The target is a ribonuclease H-like domain-containing protein from Alphaproteobacteria.

Target sequence: MPAPQPGDLFYDIEGDPHYEGGLEYLHGVWFDGQFKAFWAHDHGAEARALADLLEFFRQRLAACPEARIYHYAPYEITALRRLTAQYGIGEAFLDRLLRCLSSEHLAQIAA

Starting minibinder: MDEEFEEETKKARQVIKELYKEEVEENGLDGESRLRLEFFLFSIFMSIVRLIDEYLVKKERAKRKKKQ

Predicted structure:
């Protein structure tokens, strides 16, 4: 486990597979003792929540280039890839985070 | 709805922040143990936020049925 850095983020996502077509209804981000939620109670809101979440990540990483985004499991990344492809939002940014910018911006914490 | 949601989550956030401060600042928890604690507290907060949202949605639906 890497040492904590200023601006580190913790990310989690909650989904409802029983909602029609599946729905990722909550993106939660924890940072500096604060919590920010991006809610989606329908599919229209799902696209907006995704866009807002990725812009928040972009802003935080721009302000704190050494920051990491911690997540619990592969599911969060799989969900982000699915959503970005589905809505055509932020695919290039997410791809850079996962491939080109360094794994140091995304980290997994074992249970 | 948004106002009530924010008020209830503010209470939960404050409790979580106090637990974090106690273990990290007062007891000197650091390294992997700090990260695990922080993620554990975040997971609890996510659950609380989800439950508050579900409660408020149910309450709003009950109000609509009463007005019919």
């Amino acid at each position: 486990m890497p040492a904590p850095q200023p601006g580190d983020l913790f990310y989690d996502i909650e989904g409802d597979p029983h909602y029609e077509g599946g729905l990722e209804y909550l993106h939660g981000v924890w940072f500096d003792g604060q919590f920010k939620a991006f809610w989606a109670h329908d599919h229209g809101a799902e696209a907006r929540a995704l866009a807002d979440l990725l812009e928040f990540f972009r802003q935080r990483l721009a302000a704190c280039p050494e920051a990491r985004i911690y997540h619990y499991a592969p599911y969060e990344i799989t969900a982000l890839r699915r959503l970005t492809a589905q809505y055509g939002i932020g695919e290039a940014f997410l791809d850079r985070l996962l491939r080109c910018l360094s794994s140091e911006h995304l980290a997994q914490i074992a249970a | 709805m948004d106002e009530e949601f924010e008020e209830e989550t503010k209470k939960a956030r404050q409790v979580i922040k106090e637990l974090y401060k106690e273990e990290v600042e007062e007891n000197g928890l650091d390294g992997e143990s700090r990260l695990r604690l922080e993620f554990f507290l975040f997971s609890i907060f996510m659950s609380i936020v989800r439950l508050i949202d579900e409660y408020l949605v149910k309450k709003e639906r009950a109000k609509r049925k009463k007005k019919q």

All structures and binding outcomes here are computed predictions, not measurements.

Do R36→W, E38→F and F45→M leave the binder holding the target better or worse? Neither; predicted binding looks about equal. The starting design has no reliable pose to compare with. In the variant, binder F38 lies against target F10 and W30, binder M45 meets target F35, and binder W36 only grazes target Y72 and A110. These contacts bring no clear gain, so the starting design remains the template, the best design so far and the base for the next variant.

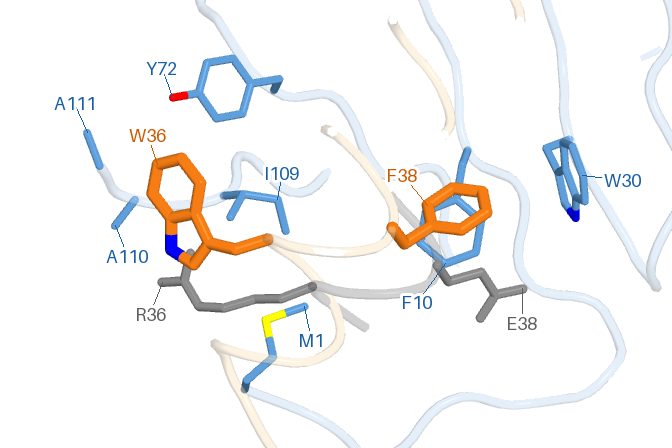
E38→F and R36→W near target F10, W30, Y72 and A110, with old side chains gray, new ones orange and target residues blue. Only one of the repeated predictions is pictured each time, with dashes for its possible hydrogen bonds; the text follows the consensus of the predictions, so the two can differ.

Does D53→Y help or harm binding? It helps, according to the prediction. The tyrosine, on the binder's second helix, hydrogen-bonds to target D16 and rests against both D16 and Y25. An aspartate here would probably be repelled by D16, whereas tyrosine offers a hydroxyl for the acid and a ring for its aromatic neighbor. This variant becomes the template.

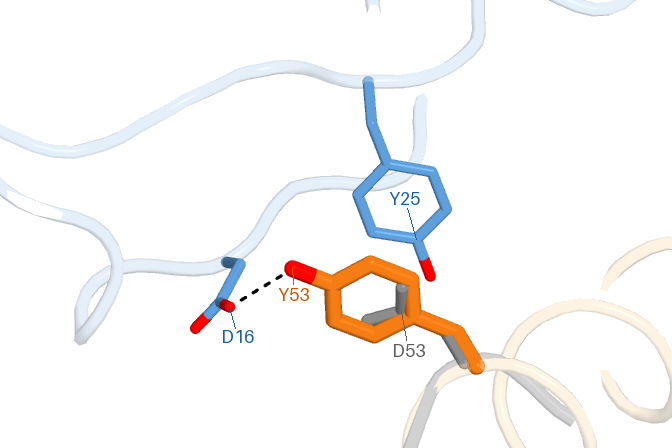
D53→Y beside target D16 and Y25, with the old binder laid onto the new pose.

After D2→L, Q14→K and L35→R, does the binder attach better than before? Yes, it is predicted to attach better. Binder R35 stays against target M1 and P4, gives up F10, and adds a hydrogen bond to the P2 backbone, a reach that suits its long, polar-tipped side chain. On the first helix, L2 touches target H41 as the aspartate did, and position 14 still has no lasting contact. Binder M46 also shifts from target E14 to I13. The new bond may matter, but no replacement is isolated, and all three are kept.

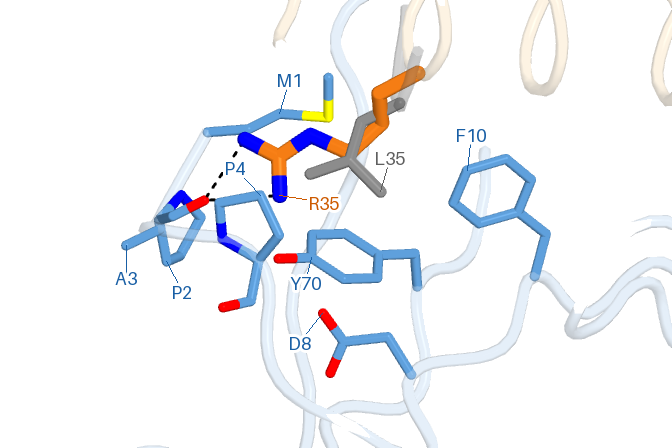
L35→R with target M1, P2, P4 and F10.

Is the variant with F5→L, Y20→R and M46→E an improvement? No, it is a predicted regression, and is dropped. Binder M46 lies across target D12, I13, L26, G28 and F35. Glutamate keeps only D12 and brings its negative charge close to the acidic D12 and E14, a likely source of repulsion. The other replacements may cost something too: binder L5 loses target H41, and binder R20 loses target W30.

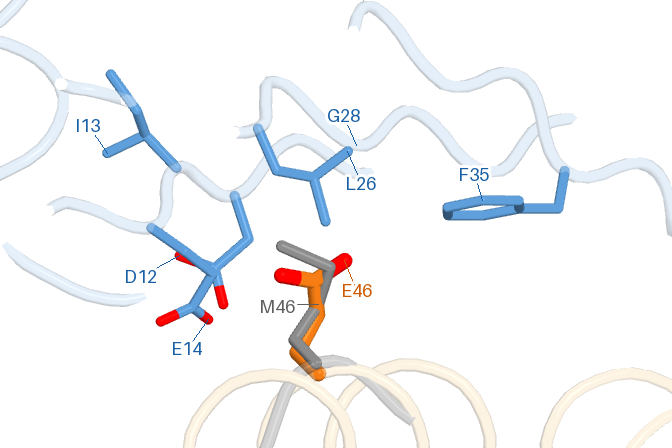
M46→E among target D12, I13, E14, L26, G28 and F35.

Does F39→M leave the binder gripping the target more or less tightly than the template does? Neither; the two are computed to be about equal. Methionine keeps the contacts with target F10 and I109 and a backbone hydrogen bond to Y72, while trading packing against Y72 for M1. A flexible hydrophobic chain seems an adequate stand-in for the ring. The template keeps F39.

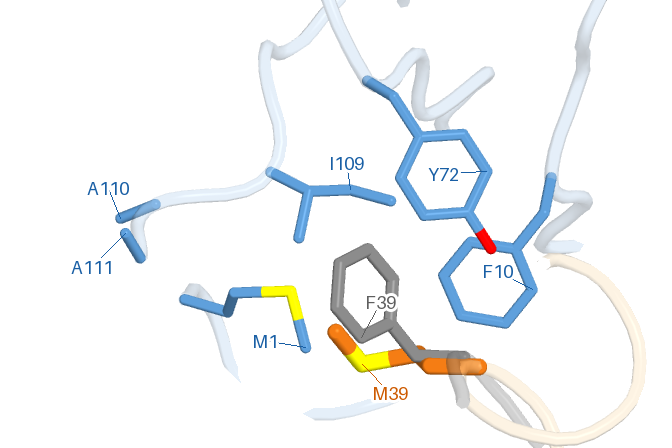
F39→M near target M1, F10, Y72 and I109.

Do F5→G, E38→F and F42→M help or harm? They harm predicted binding badly, and the template stands. Binder F42 normally nestles among target F10, Y11, D12, G28, V29, W30, F35 and Y72, while binder F5 meets target Y25, W39 and H41. The variant has no dependable pose. Removing both rings plausibly strips away key packing, and a bulky residue at 38 may crowd the interface, but these effects cannot be separated.

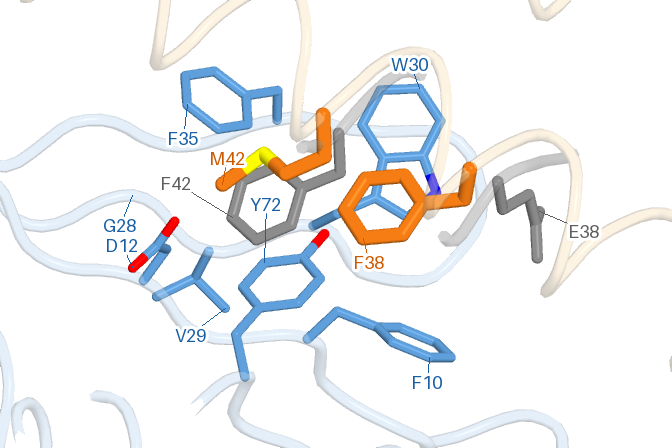
F42→M and E38→F with target F10, G28, W30, F35 and Y72.

Does the binder attach better after V49→L? Yes, modelled binding improves, and L49 joins the template. Like valine, leucine touches target L26 and W39, but its longer reach may fill this hydrophobic patch more snugly. The surroundings adjust too: binder T9 now hydrogen-bonds to target W39 instead of simply leaning on it, and binder Y53 gains contact with the same tryptophan.

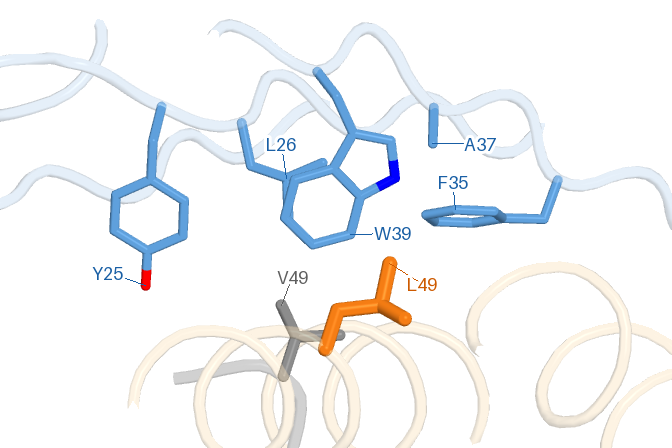
V49→L beside target L26, F35, A37 and W39.

Does L2→P represent an improvement? No; predicted binding is neither better nor worse. Binder L2 lies against target W39 and H41, whereas proline only brushes H41. Packing at this tip of the first helix seems to count for little, and proline is generally easier to accommodate at the start of a helix than in the middle. L2 stays.

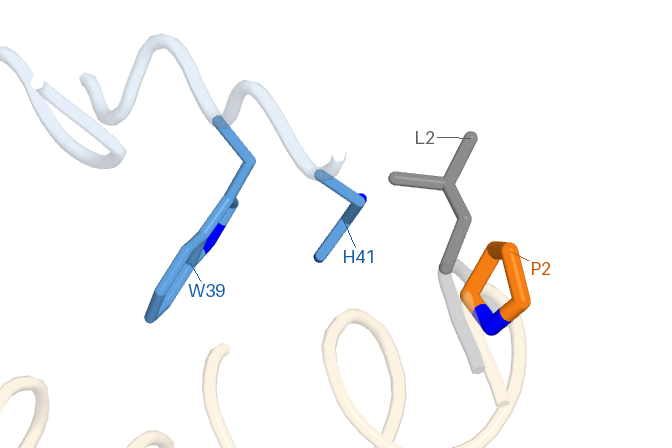
L2→P next to target W39 and H41.

Does E38→G leave binding better or worse? Better, in the prediction, so G38 is carried forward. The binder's glutamate sits against target F10 and W30, while glycine makes only glancing contact with W30 and F35. Added packing therefore cannot explain the gain. One possibility is that a charged group is costly beside these aromatic rings, and removing it lets the helix settle more comfortably.

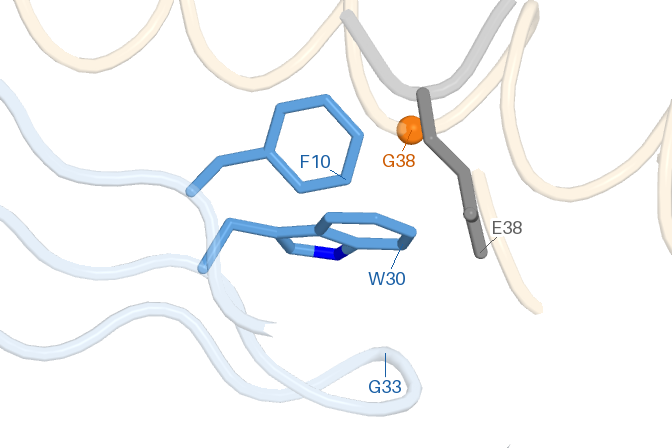
E38→G with target F10, W30 and G33.

Does F5→Y help or harm? Neither, really, as far as the prediction can tell. Tyrosine preserves the ring's contact with target W39 but loses H41, and binder L2 slips away from target W39. The added hydroxyl finds no hydrogen-bond partner on the target, and the template is unchanged.

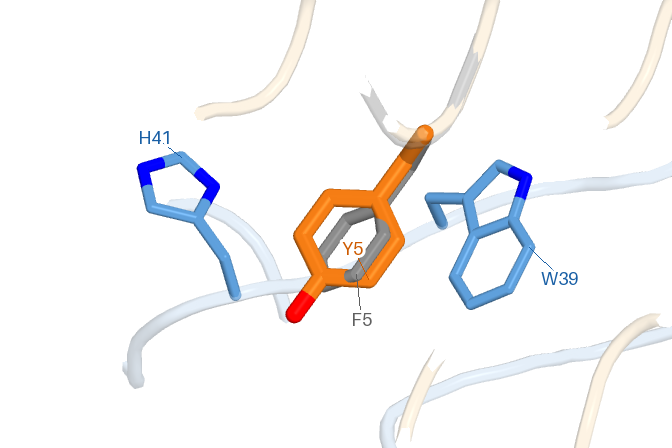
F5→Y beside target W39 and H41.

With Y20→E, E32→V and F45→Y, does the binder attach better? No, it is expected to attach less well. Binder position 20 lets go of target W30 and G33, and position 32 lets go of target P4. Binder Y45 still meets target F35, although binder L41 no longer does. Lost packing and a hydroxyl in a hydrophobic spot could each contribute. None of the replacements is kept.

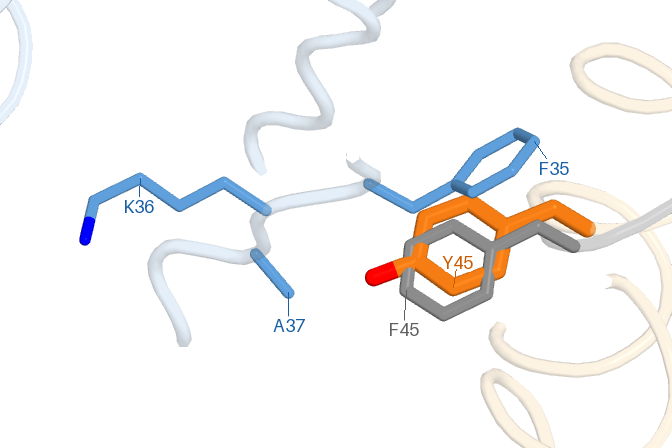
F45→Y near target F35, K36 and A37.

Is the combination of F5→Y, R35→L and F40→Y a step forward? No, computed binding regresses, and the template holds. Leucine at 35 preserves contact with target M1, P4 and F10, but cannot make the arginine's hydrogen bonds to the P2 backbone and, in this template, Y70. Binder Y5 again loses target H41, and position 40 stays clear of the target. Since F5→Y alone is neutral, the lost bonds are the likeliest cause, though that remains an inference.

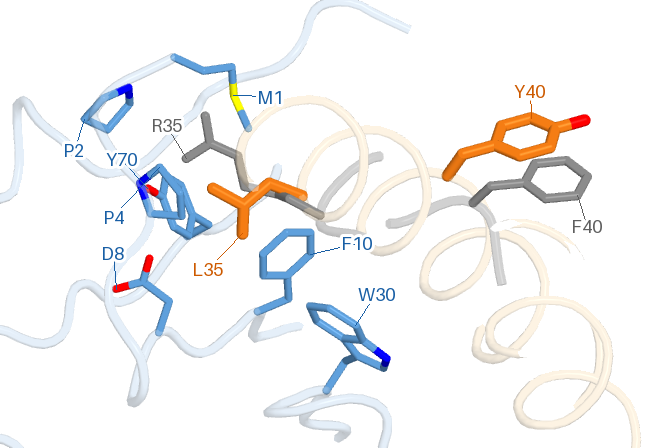
R35→L and F40→Y with target M1, P2, P4, F10 and Y70.

Do E6→Q, I16→M and F42→Q leave binding better or worse? Far worse, by the prediction, and the variant is discarded. It has no trustworthy pose. In the template, binder E6 only skims target W39 and binder I16 touches target F35, while F42 is surrounded by target strand residues, many of them aromatic. Polar glutamine probably suits that site poorly. Both variants that replace F42 lose their pose, which points to this ring without isolating it.

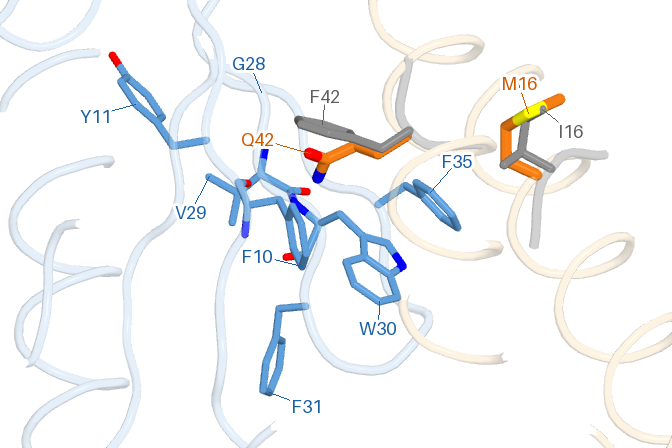
F42→Q and I16→M near target F10, W30 and F35, with the variant laid onto the template's pose.

Do I16→F, L49→I and R50→Y help or harm the binder? They do great harm to modelled binding and are not kept. In the template, binder I16 meets target F35, L49 meets target L26 and W39, and R50 lightly touches target E14 and Y25. The new rings may be too bulky, or isoleucine, branched near the backbone like valine, may fit less well than leucine. With no convincing pose for the variant, contacts cannot settle the matter.

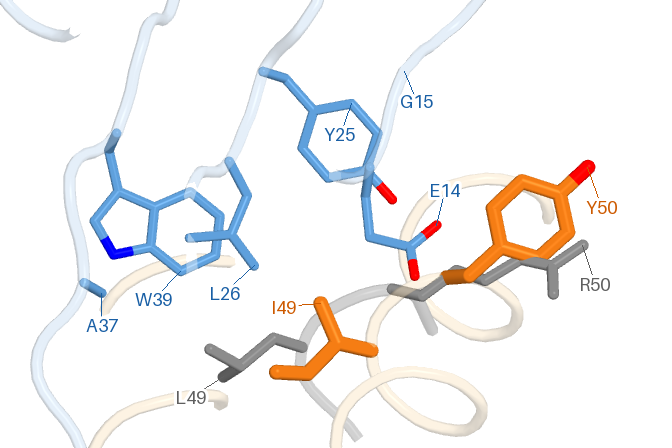
L49→I and R50→Y with target E14, Y25, L26 and W39.

After F5→Y, R50→K and V57→K, does the binder attach better? Yes, predicted attachment improves, and all three enter the template. Binder V57 has no stable contact, but the longer lysine reaches target Y19 and hydrogen-bonds to the H41 backbone. Binder Y5 keeps both target W39 and H41 this time, and K50 remains as peripheral as the arginine. The added reach at 57 is a plausible explanation, although it is not tested alone.

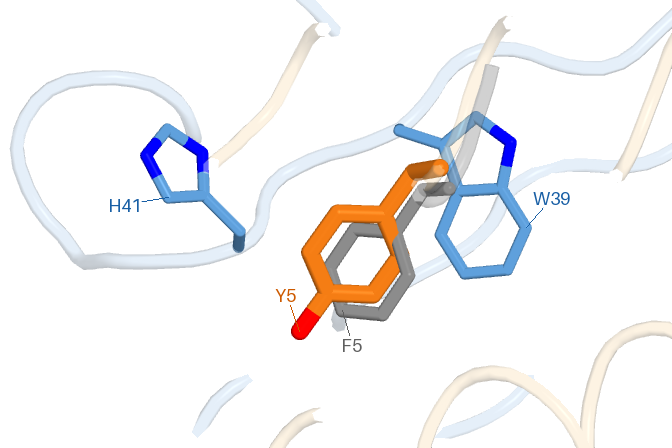
F5→Y with target W39 and H41.

Does Y53→E improve on the template? No, it is a predicted step back. Glutamate still touches target Y25 and W39 but loses the tyrosine's hydrogen bond and packing with D16. Binder K57 picks up a salt bridge to target D16, apparently too little to compensate, and binder L2 loses target W39 and H41. Tyrosine has now outperformed both acidic residues here, suggesting that the site prefers a ring that can donate a hydrogen bond. Y53 stays.

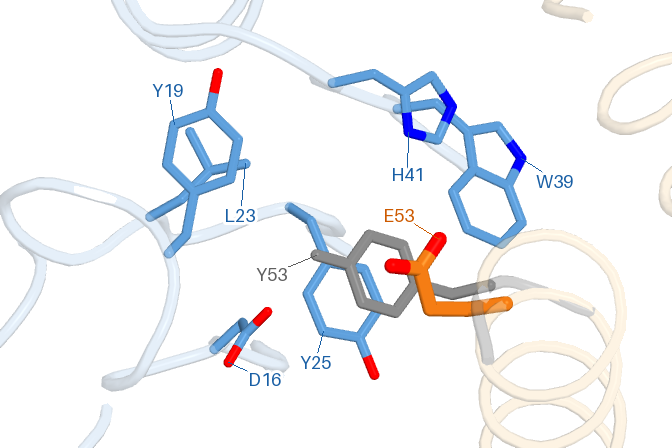
Y53→E among target D16, Y19, Y25 and W39.

Is binding better or worse with F39→W? Neither; it is modelled as about equal. Tryptophan keeps target F10 and I109, loses M1, and gains packing and a hydrogen bond with Y72. A new bond need not be a net gain, perhaps because its partners must give up water to form it. The template is unchanged.

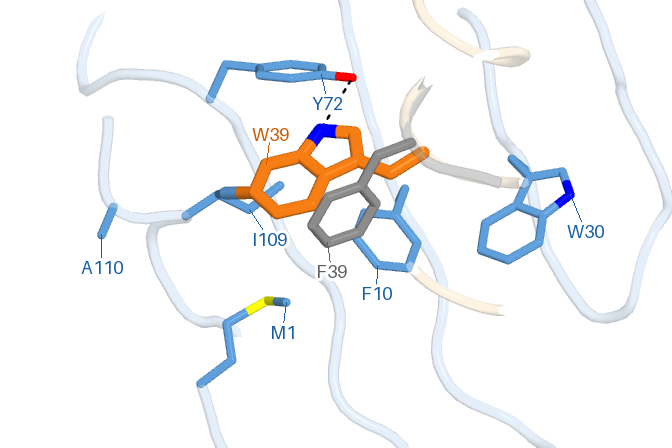
F39→W near target M1, F10, Y72 and I109.

Do R13→K, F39→L and F45→L help or harm? They help predicted binding, and all are kept. Binder K13 retains the arginine's packing and backbone hydrogen bond with target F35, and L45 still touches that residue. Binder L39 keeps target F10 but loses M1 and I109. The gains appear elsewhere: binder K17 hydrogen-bonds to target Q34, M46 reaches target F35, and I16 moves from target F35 to W30. Smaller side chains may let the helices seat better, but no single replacement can claim the credit.

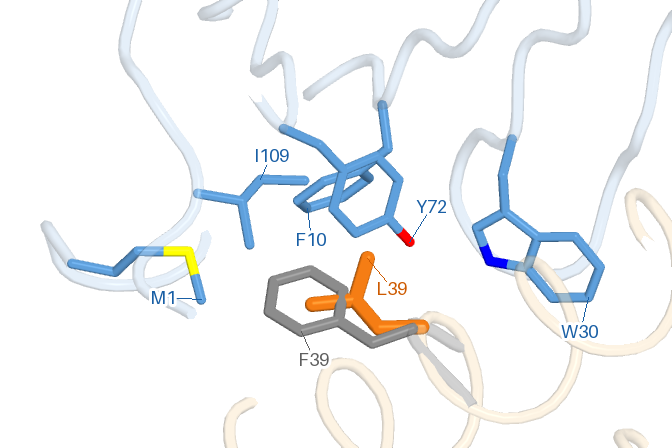
F39→L with target M1, F10, Y72 and I109.

That variant is the best overall, with a confidently modelled interface and far better predicted binding than the start.

Final sequence: MLEEYEEETKKAKKVIKELYKEEVEENGLDGESRRRLGLFLFSILMSILKLIYEYLKKKERAKRKKKQ

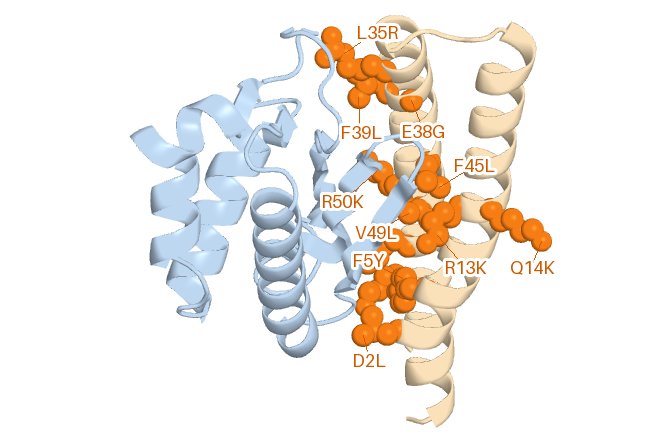
The final complex, with the target pale blue, the binder pale orange and side chains that differ from the start as orange spheres.

For this target, the predictions favor a hydrophobic helix face laid across its strands. Binder F42 is the apparent anchor, among target F10, W30, F35 and Y72. Around it, they favor methionine at 46, leucine at 49 against target L26 and W39, and glycine over glutamate at 38. Leucine serves at 45, and position 39 accepts hydrophobic side chains of several sizes.

Toward the ends of that helix, the favored side chains combine packing with hydrogen bonds: binder R35 with the target's P2 backbone, Y53 with target D16, and K57 with the target's H41 backbone. The first helix adds aromatic rings at 5 and 20, plus hydrogen bonds from T9, K13 and K17 to target W39, F35 and Q34, respectively.

The predictions argue against an acid at binder position 53. On the weaker evidence of combined replacements, they also discourage an acid at 46 near target D12 and E14, removing the rings at 5, 20 or especially 42, giving up R35, and pairing isoleucine at 49 with bulky rings at 16 and 50.